The target was a bacterial thioesterase.

Target sequence: MTEMQITYRGVVHPWHCDIMGHMNVVWYVSKFDEAAWQFAAMMGLDNSYFIKKHMGIAAVQQNITYKSEITAGSAVTVRSGVLEIKEKTVRIVHEMRNDSTGAVAAVMILTVVHFNTQKRKSCPLPADIRKRGNEFMVQYDGVER

Starting minibinder sequence: SLRDTIHDIMLAVLRFIQKRFPDKVLINLNVPLDLENTDEDEVVLIVYPIFIDPDGNEVHVIIRGSMDKDGKIKVKILAQ

In silico complex, binder last:
Amino acid sequence: MTEMQITYRGVVHPWHCDIMGHMNVVWYVSKFDEAAWQFAAMMGLDNSYFIKKHMGIAAVQQNITYKSEITAGSAVTVRSGVLEIKEKTVRIVHEMRNDSTGAVAAVMILTVVHFNTQKRKSCPLPADIRKRGNEFMVQYDGVER
Amino acid sequence: SLRDTIHDIMLAVLRFIQKRFPDKVLINLNVPLDLENTDEDEVVLIVYPIFIDPDGNEVHVIIRGSMDKDGKIKVKILAQ
Repeated sequence: MTEMQITYRGVVHPWHCDIMGHMNVVWYVSKFDEAAWQFAAMMGLDNSYFIKKHMGIAAVQQNITYKSEITAGSAVTVRSGVLEIKEKTVRIVHEMRNDSTGAVAAVMILTVVHFNTQKRKSCPLPADIRKRGNEFMVQYDGVER
Repeated sequence: SLRDTIHDIMLAVLRFIQKRFPDKVLINLNVPLDLENTDEDEVVLIVYPIFIDPDGNEVHVIIRGSMDKDGKIKVKILAQ
């Protein structure tokens, strides 16, 4: 059983909050995006790979469930894992926790497609990237496989 | 890149949602991408937010966000 990887640590700043002191929903997305870049790099889907091989990834499905507010000054941790690897796609969970309360603040289920940027066409994940992705496989409660 | 474009459109939709639906609480956001509807001149996202209104009812909205080749983003409601 593989543990989820820490892919983001940060804080909620007052200027990212509404007048009620709650983090704006756009900043949930921004923090998830940082986590997604970090996790992709851990799998070998990093900028060097994209540039040298003329590859890319793109989100073909994103589902964000907003579970609770986070207030200014709270620390935030995102943890990530792989739910499913197909020939050309990877399905990933990102869990955002409010470290001040211990509560899950939001969950993002992300499916990315691997593609060749020169041909503008989806293509199979390389074997070494598939192997790294398999090392991050997790079971996550409330998400169907 | 397509990834960055999708991200930028998504942020624009969220800012639009906050202005258009200030009395509703966003509980879920679903963003499928149909690659067949994306071409070299325009990237299009159909975004499916779910809110809770002040009466406690779920409200489902369908929003189209797009970016043209010049980077101009447009957002509009398709269904409510």

All structures and outcomes described here were predicted by a model, and none was measured experimentally.

Round 1 applied I27L+L29F to the binder's first strand, where I27 and L29 formed backbone hydrogen bonds with target Y66 and I64, respectively, and L29 also packed against I64. The modelled interaction became much weaker. Both backbone bonds survived, but F29 lost the packing, suggesting that a rigid ring fitted beside target I64 less well than leucine.

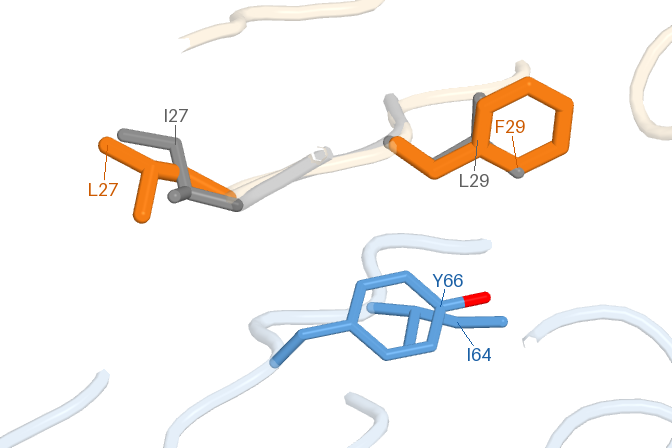
I27L+L29F near target I64 and Y66, with old side chains in gray, new ones in orange and target residues in blue. Only one of the repeated predictions is pictured each time, with dashes for its possible hydrogen bonds; the text follows the consensus of the predictions, so the two can differ.

Round 2 made D4N+R15Q in the first helix of the starting sequence, still the working design. Binder D4 grazed target W37, and R15 rested against target V26. By the model, this variant was less likely to bind. Neither new amide held a steady contact, and binder L2 and M10 lost their packing on target A58 and Q62. Glutamine may have been too short to replace arginine's contact.

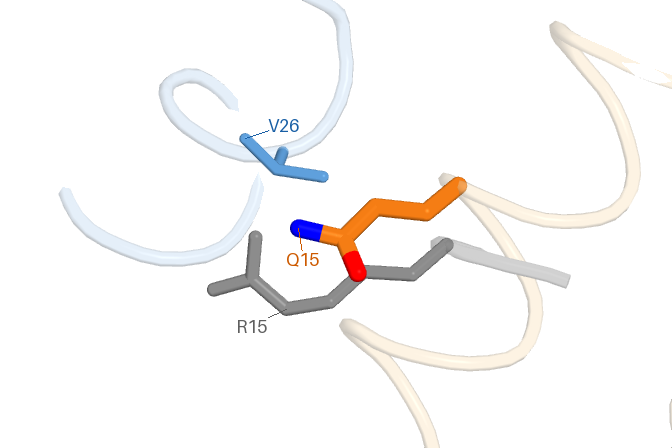
R15Q beside target V26.

In round 3, I27L+L35Y changed the strand residue paired with target Y66 and a loop leucine lying against target V60. Binding became far less likely in the model. The binder could no longer be placed with confidence, so no contacts were available to explain the result.

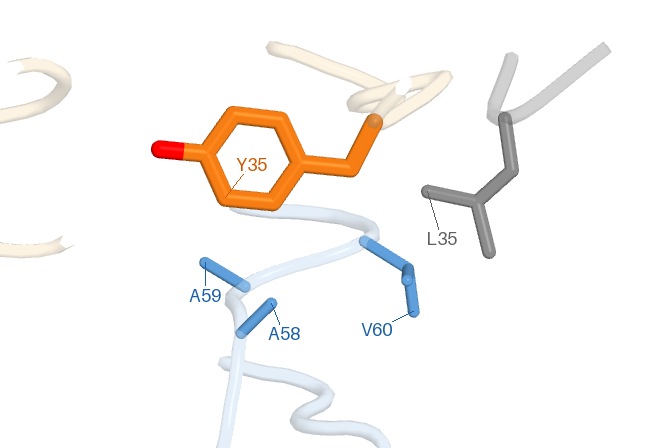
L35Y with target A58, A59 and V60.

Round 4 introduced N30D+V31I in the strand. Binder N30 hydrogen-bonded to target Q61 and N63, while V31 paired with the backbone of target Q62. The modelled interaction weakened. All these bonds remained, leaving the decline unexplained by contacts, although the added charge or bulk could have carried a cost.

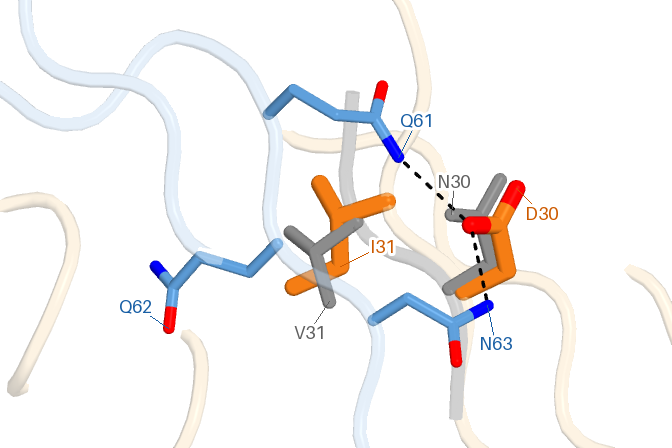
N30D+V31I opposite target Q61, Q62 and N63.

Round 5, L2F+N30F, replaced a helix leucine packed against target A58 and the asparagine bonded to target Q61 and N63. The model rated the variant less likely to bind. F2 only brushed A58, and F30 lay against target Q61, N63 and R145 without hydrogen bonding. A nonpolar ring was plausibly a poor partner for the target's amides, though the looser helix contact may also have mattered.

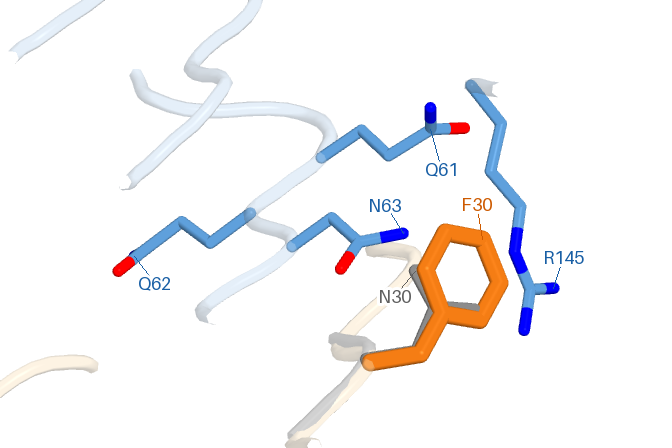
N30F with target Q61, Q62, N63 and R145.

Round 6 tested N28Y+L29P. Binder N28 hydrogen-bonded to target N63, T65 and the backbone of I64, and its neighbour L29 both paired with and packed against I64. The result was far less likely to bind, by the model, and had no reliable binding pose. Proline lacks the backbone NH used in strand pairing, and tyrosine cannot reproduce asparagine's compact bonding geometry, so either edit could have disrupted the strand's attachment.

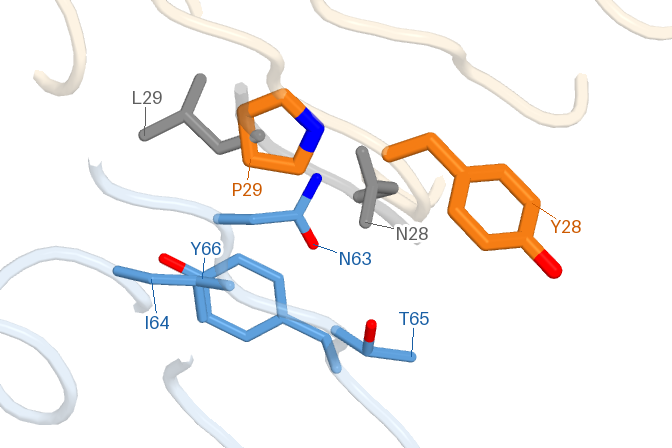
N28Y+L29P laid onto the working design's pose, beside target N63, I64, T65 and Y66.

The edits of round 7 were V31N+L33W. Binder V31 and the loop residue L33 made backbone hydrogen bonds with target Q62 and V60, respectively, with L33 also leaning on V60. A weaker modelled interaction followed. These contacts persisted, and N31 added packing and a hydrogen bond at Q62, but binder M10 lost Q62 and L35 lost V60. The new side chains may have gained their places at their neighbours' expense.

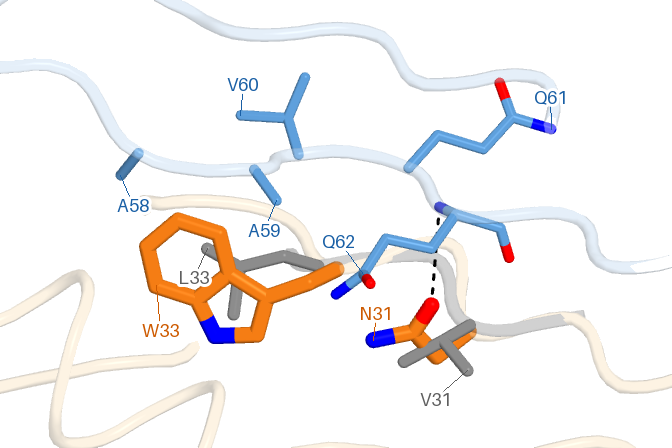
V31N+L33W along target A58 to Q62.

Round 8 combined L14I+L33D, altering a helix leucine seated on target V26 and V29 and the loop leucine at target V60. Predicted binding became much less likely, and the model found no convincing placement. Aspartate would have put a charge against nonpolar V60, while isoleucine's branching near the backbone might have spoiled the helix's fit.

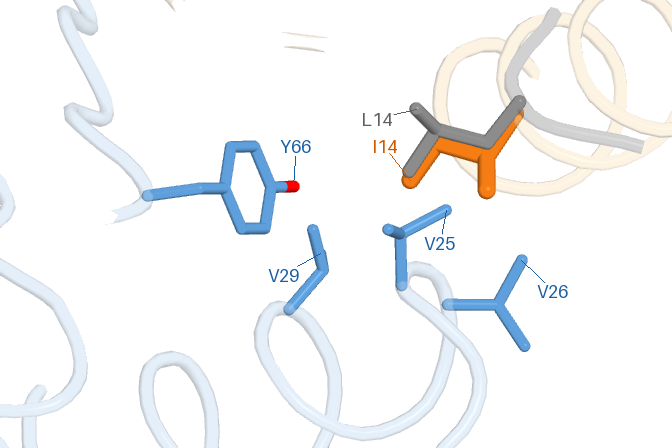
L14I superimposed on the working design's pose, with target V25, V26, V29 and Y66.

Round 9 placed R3H+H7Y in the helix, where R3 lay against target W37 and I57, and H7 against target D33. The modelled interaction grew stronger, and this variant became the working design. H3 kept the packing on W37 and hydrogen-bonded to both D33 and W37. Y7 spread across target V29, S30 and D33 and hydrogen-bonded to S30. Rings bearing polar groups appeared to suit this partly polar target helix, although the contribution of each edit could not be separated.

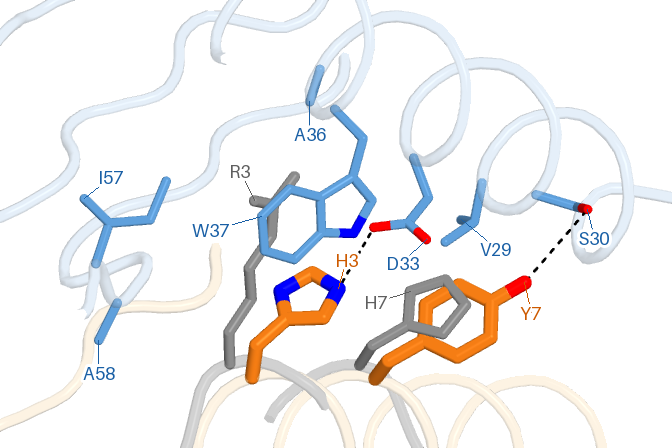
R3H+H7Y with target residues including V29, S30, D33, W37 and I57.

Round 10 added I6Y+E40G to that design. Binder I6, in the helix, lightly touched target A59 and Q62, and E40, in a loop, just reached target R120. The modelled interaction was much weaker. Neither replacement made a steady contact, and packing was lost between binder L2, Y7 and M10 and target A58, V29 and Q62, respectively. The tyrosine may have unsettled the helix, or the glycine loosened the loop.

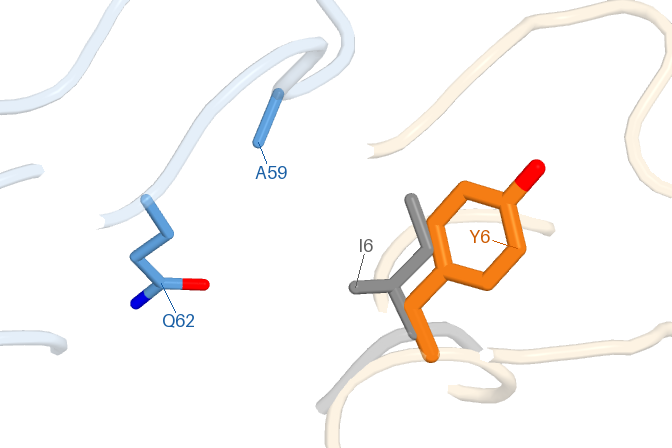
I6Y near target A59 and Q62.

In round 11, L29H+L33M replaced the leucines paired with the backbones of target I64 and V60, the latter also a packing partner. The model judged binding far less likely and gave no dependable pose. One possible cause was the polar histidine beside nonpolar I64, but a poor fit of methionine could not be excluded.

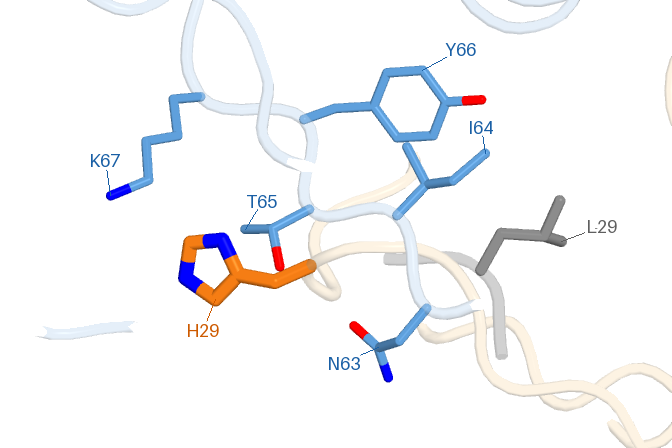
L29H overlaid on the working design's pose, alongside target N63 to K67.

Round 12 examined N30D+L33P, at the asparagine bonded to target Q61 and N63 and the leucine that met target V60 through backbone bonding and packing. The modelled interaction weakened sharply. The binder shifted, D30 retained only its bond to N63, and P33 left V60 to rest against Q61. Proline's inability to donate a backbone hydrogen bond probably helped release this end of the pairing.

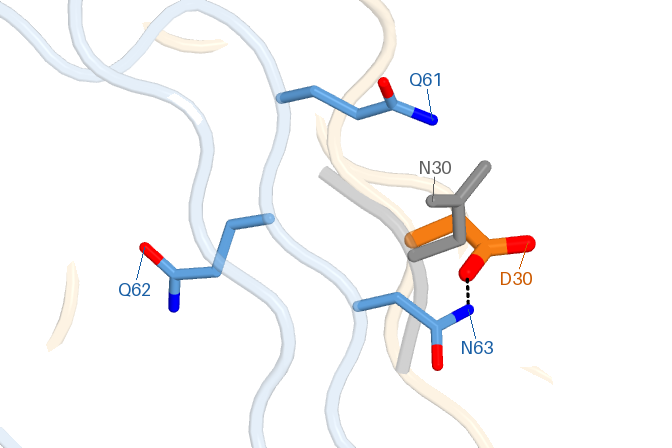
N30D with target Q61, Q62 and N63.

Round 13 brought I6L+L14Y to the helix. Binder I6 skimmed target A59 and Q62, whereas L14 sat against target V26 and V29. This variant was much less likely to bind, by the model. L6 had no steady contact, and Y14 exchanged V26 for target V25 and hydrogen-bonded to target Y66. Meanwhile, binder Y7 lost its packing on target V29 and its bond to S30, and M10 lost target Q62. The new hydrogen bond apparently did not compensate for poorer seating along the helix.

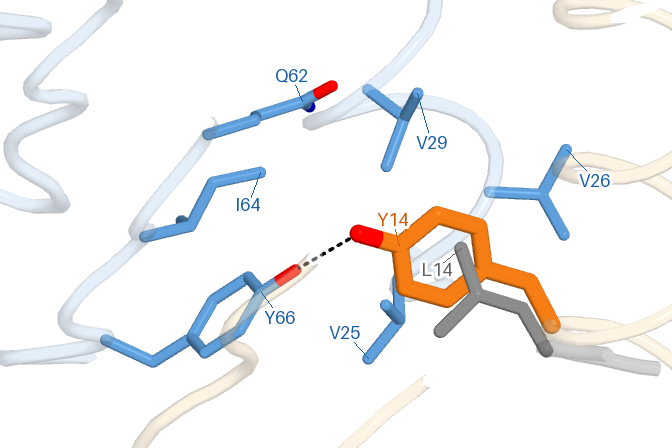
L14Y among target V25, V26, V29, Q62, I64 and Y66.

Round 14, H3Y+I27L, changed the histidine bonded to target D33 and W37 and the strand residue paired with target Y66. The modelled interaction lost strength. L27 kept the backbone bond, and Y3 packed broadly on target W37, I57, A58 and A59 but made neither of histidine's hydrogen bonds. Those bonds may have been worth more than extra packing, though I27L, present in two earlier declines, could also have contributed.

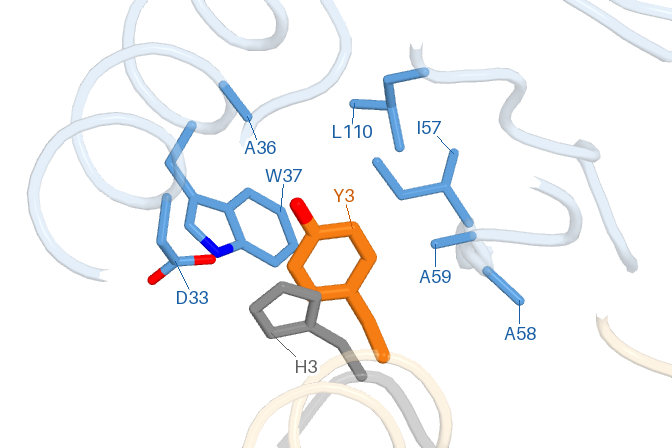
H3Y with target residues including D33, W37, I57, A58 and A59.

Round 15 made N28V+L29V in the strand. Binder N28 bonded to target N63, I64 and T65, and L29 paired with the I64 backbone. The predicted likelihood of binding fell steeply. The backbone bond at binder position 29 held, but V28 made only glancing contacts, and binder N30 lost its bond to target N63. Although valine generally favors strands, it has no polar side-chain group, and the missing hydrogen bonds were a likely cost.

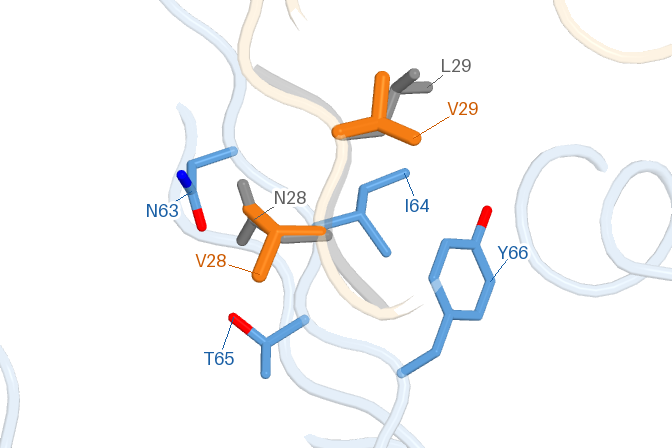
N28V+L29V opposite target N63, I64, T65 and Y66.

In round 16, L26F+N30D altered a strand leucine nestled against target V25 and Y66 and the asparagine bonded to target Q61 and N63. A far weaker modelled interaction resulted. Both new residues kept the same partners, so the contacts offered no explanation. N30D accompanied a decline each time it appeared, but was never tested alone.

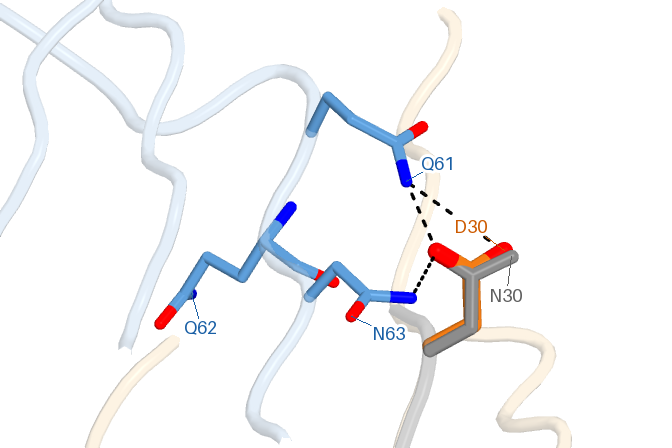
N30D facing target Q61, Q62 and N63.

Round 17 tested I6N+R15V at helix positions that only grazed the target in the working design, I6 at target A59 and Q62 and R15 at target V26. By the model, binding became much less likely. N6 made no steady contact, and V15 still just reached V26. Elsewhere, binder H3 lost its hold on target W37, and L2 its packing on target A58. Both replacements favor helices less than the originals, which may have disturbed the helix's start.

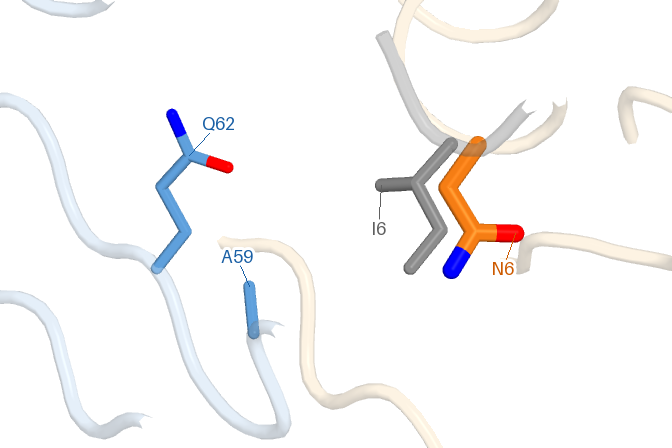
I6N beside target A59 and Q62.

Round 18 introduced Q18N+D39N. Binder Q18, in the helix, hydrogen-bonded to target N24 and packed against V25, while D39, in a loop, had no steady target partner. The modelled interaction strengthened, and both edits entered the working design. N18 kept the N24 bond without the V25 packing, and N39 still lacked a steady contact. Binder M10 gained packing on target V29, while N30 lost its bond to target N63. The shorter amide may have let the helix settle, or removing a negative charge may have helped, but the contacts did not establish a cause.

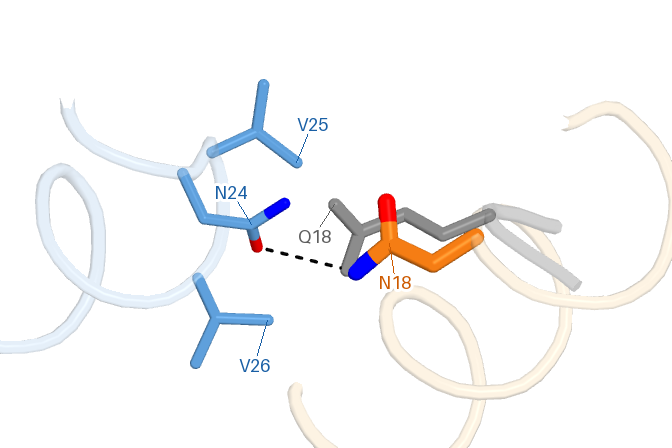
Q18N with target N24, V25 and V26.

The best design overall carried R3H+H7Y+Q18N+D39N. Its interface was confidently predicted, and by the model it was far more likely to bind than the starting design.

Final sequence: SLHDTIYDIMLAVLRFINKRFPDKVLINLNVPLDLENTNEDEVVLIVYPIFIDPDGNEVHVIIRGSMDKDGKIKVKILAQ

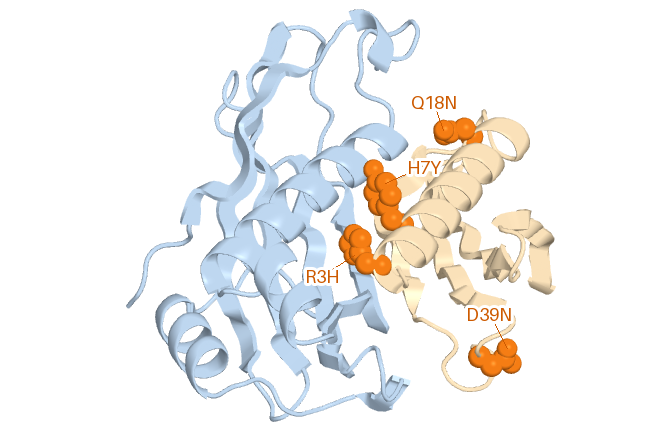
The final complex, with the target in pale blue, the binder in pale orange and side chains that differ from the start as orange spheres.

For this target, the predictions favored a binder that paired a strand with the target's V60 to Y66 segment and laid a helix across its V25 to W37 surface. Binder I27, L29, V31 and L33 supplied backbone bonds to target Y66, I64, Q62 and V60, respectively. The preferred side chains there were leucines at binder positions 26, 29 and 33 for nonpolar packing, and asparagines at 28 and 30 for hydrogen bonds along target Q61, N63 and T65.

On the binder helix, the predictions favored hydrogen-bonding rings, with histidine at 3 facing target D33 and W37 and tyrosine at 7 facing target S30. They also favored nonaromatic, nonpolar side chains at 10, 11 and 14 over the target's valines, leucine at 2 against target A58 and F115, and a small amide at 18 beside target N24.

Because edits always came in pairs, these single-position preferences remained inferences. With that limit, the predictions argued against proline in the paired segment, polar or charged replacements for its leucines, loss of its asparagines, and aromatic rings at the leucine packing sites. They also favored retaining binder I6, which had little direct contact with the target, since every variant that replaced it lost contacts elsewhere along the helix.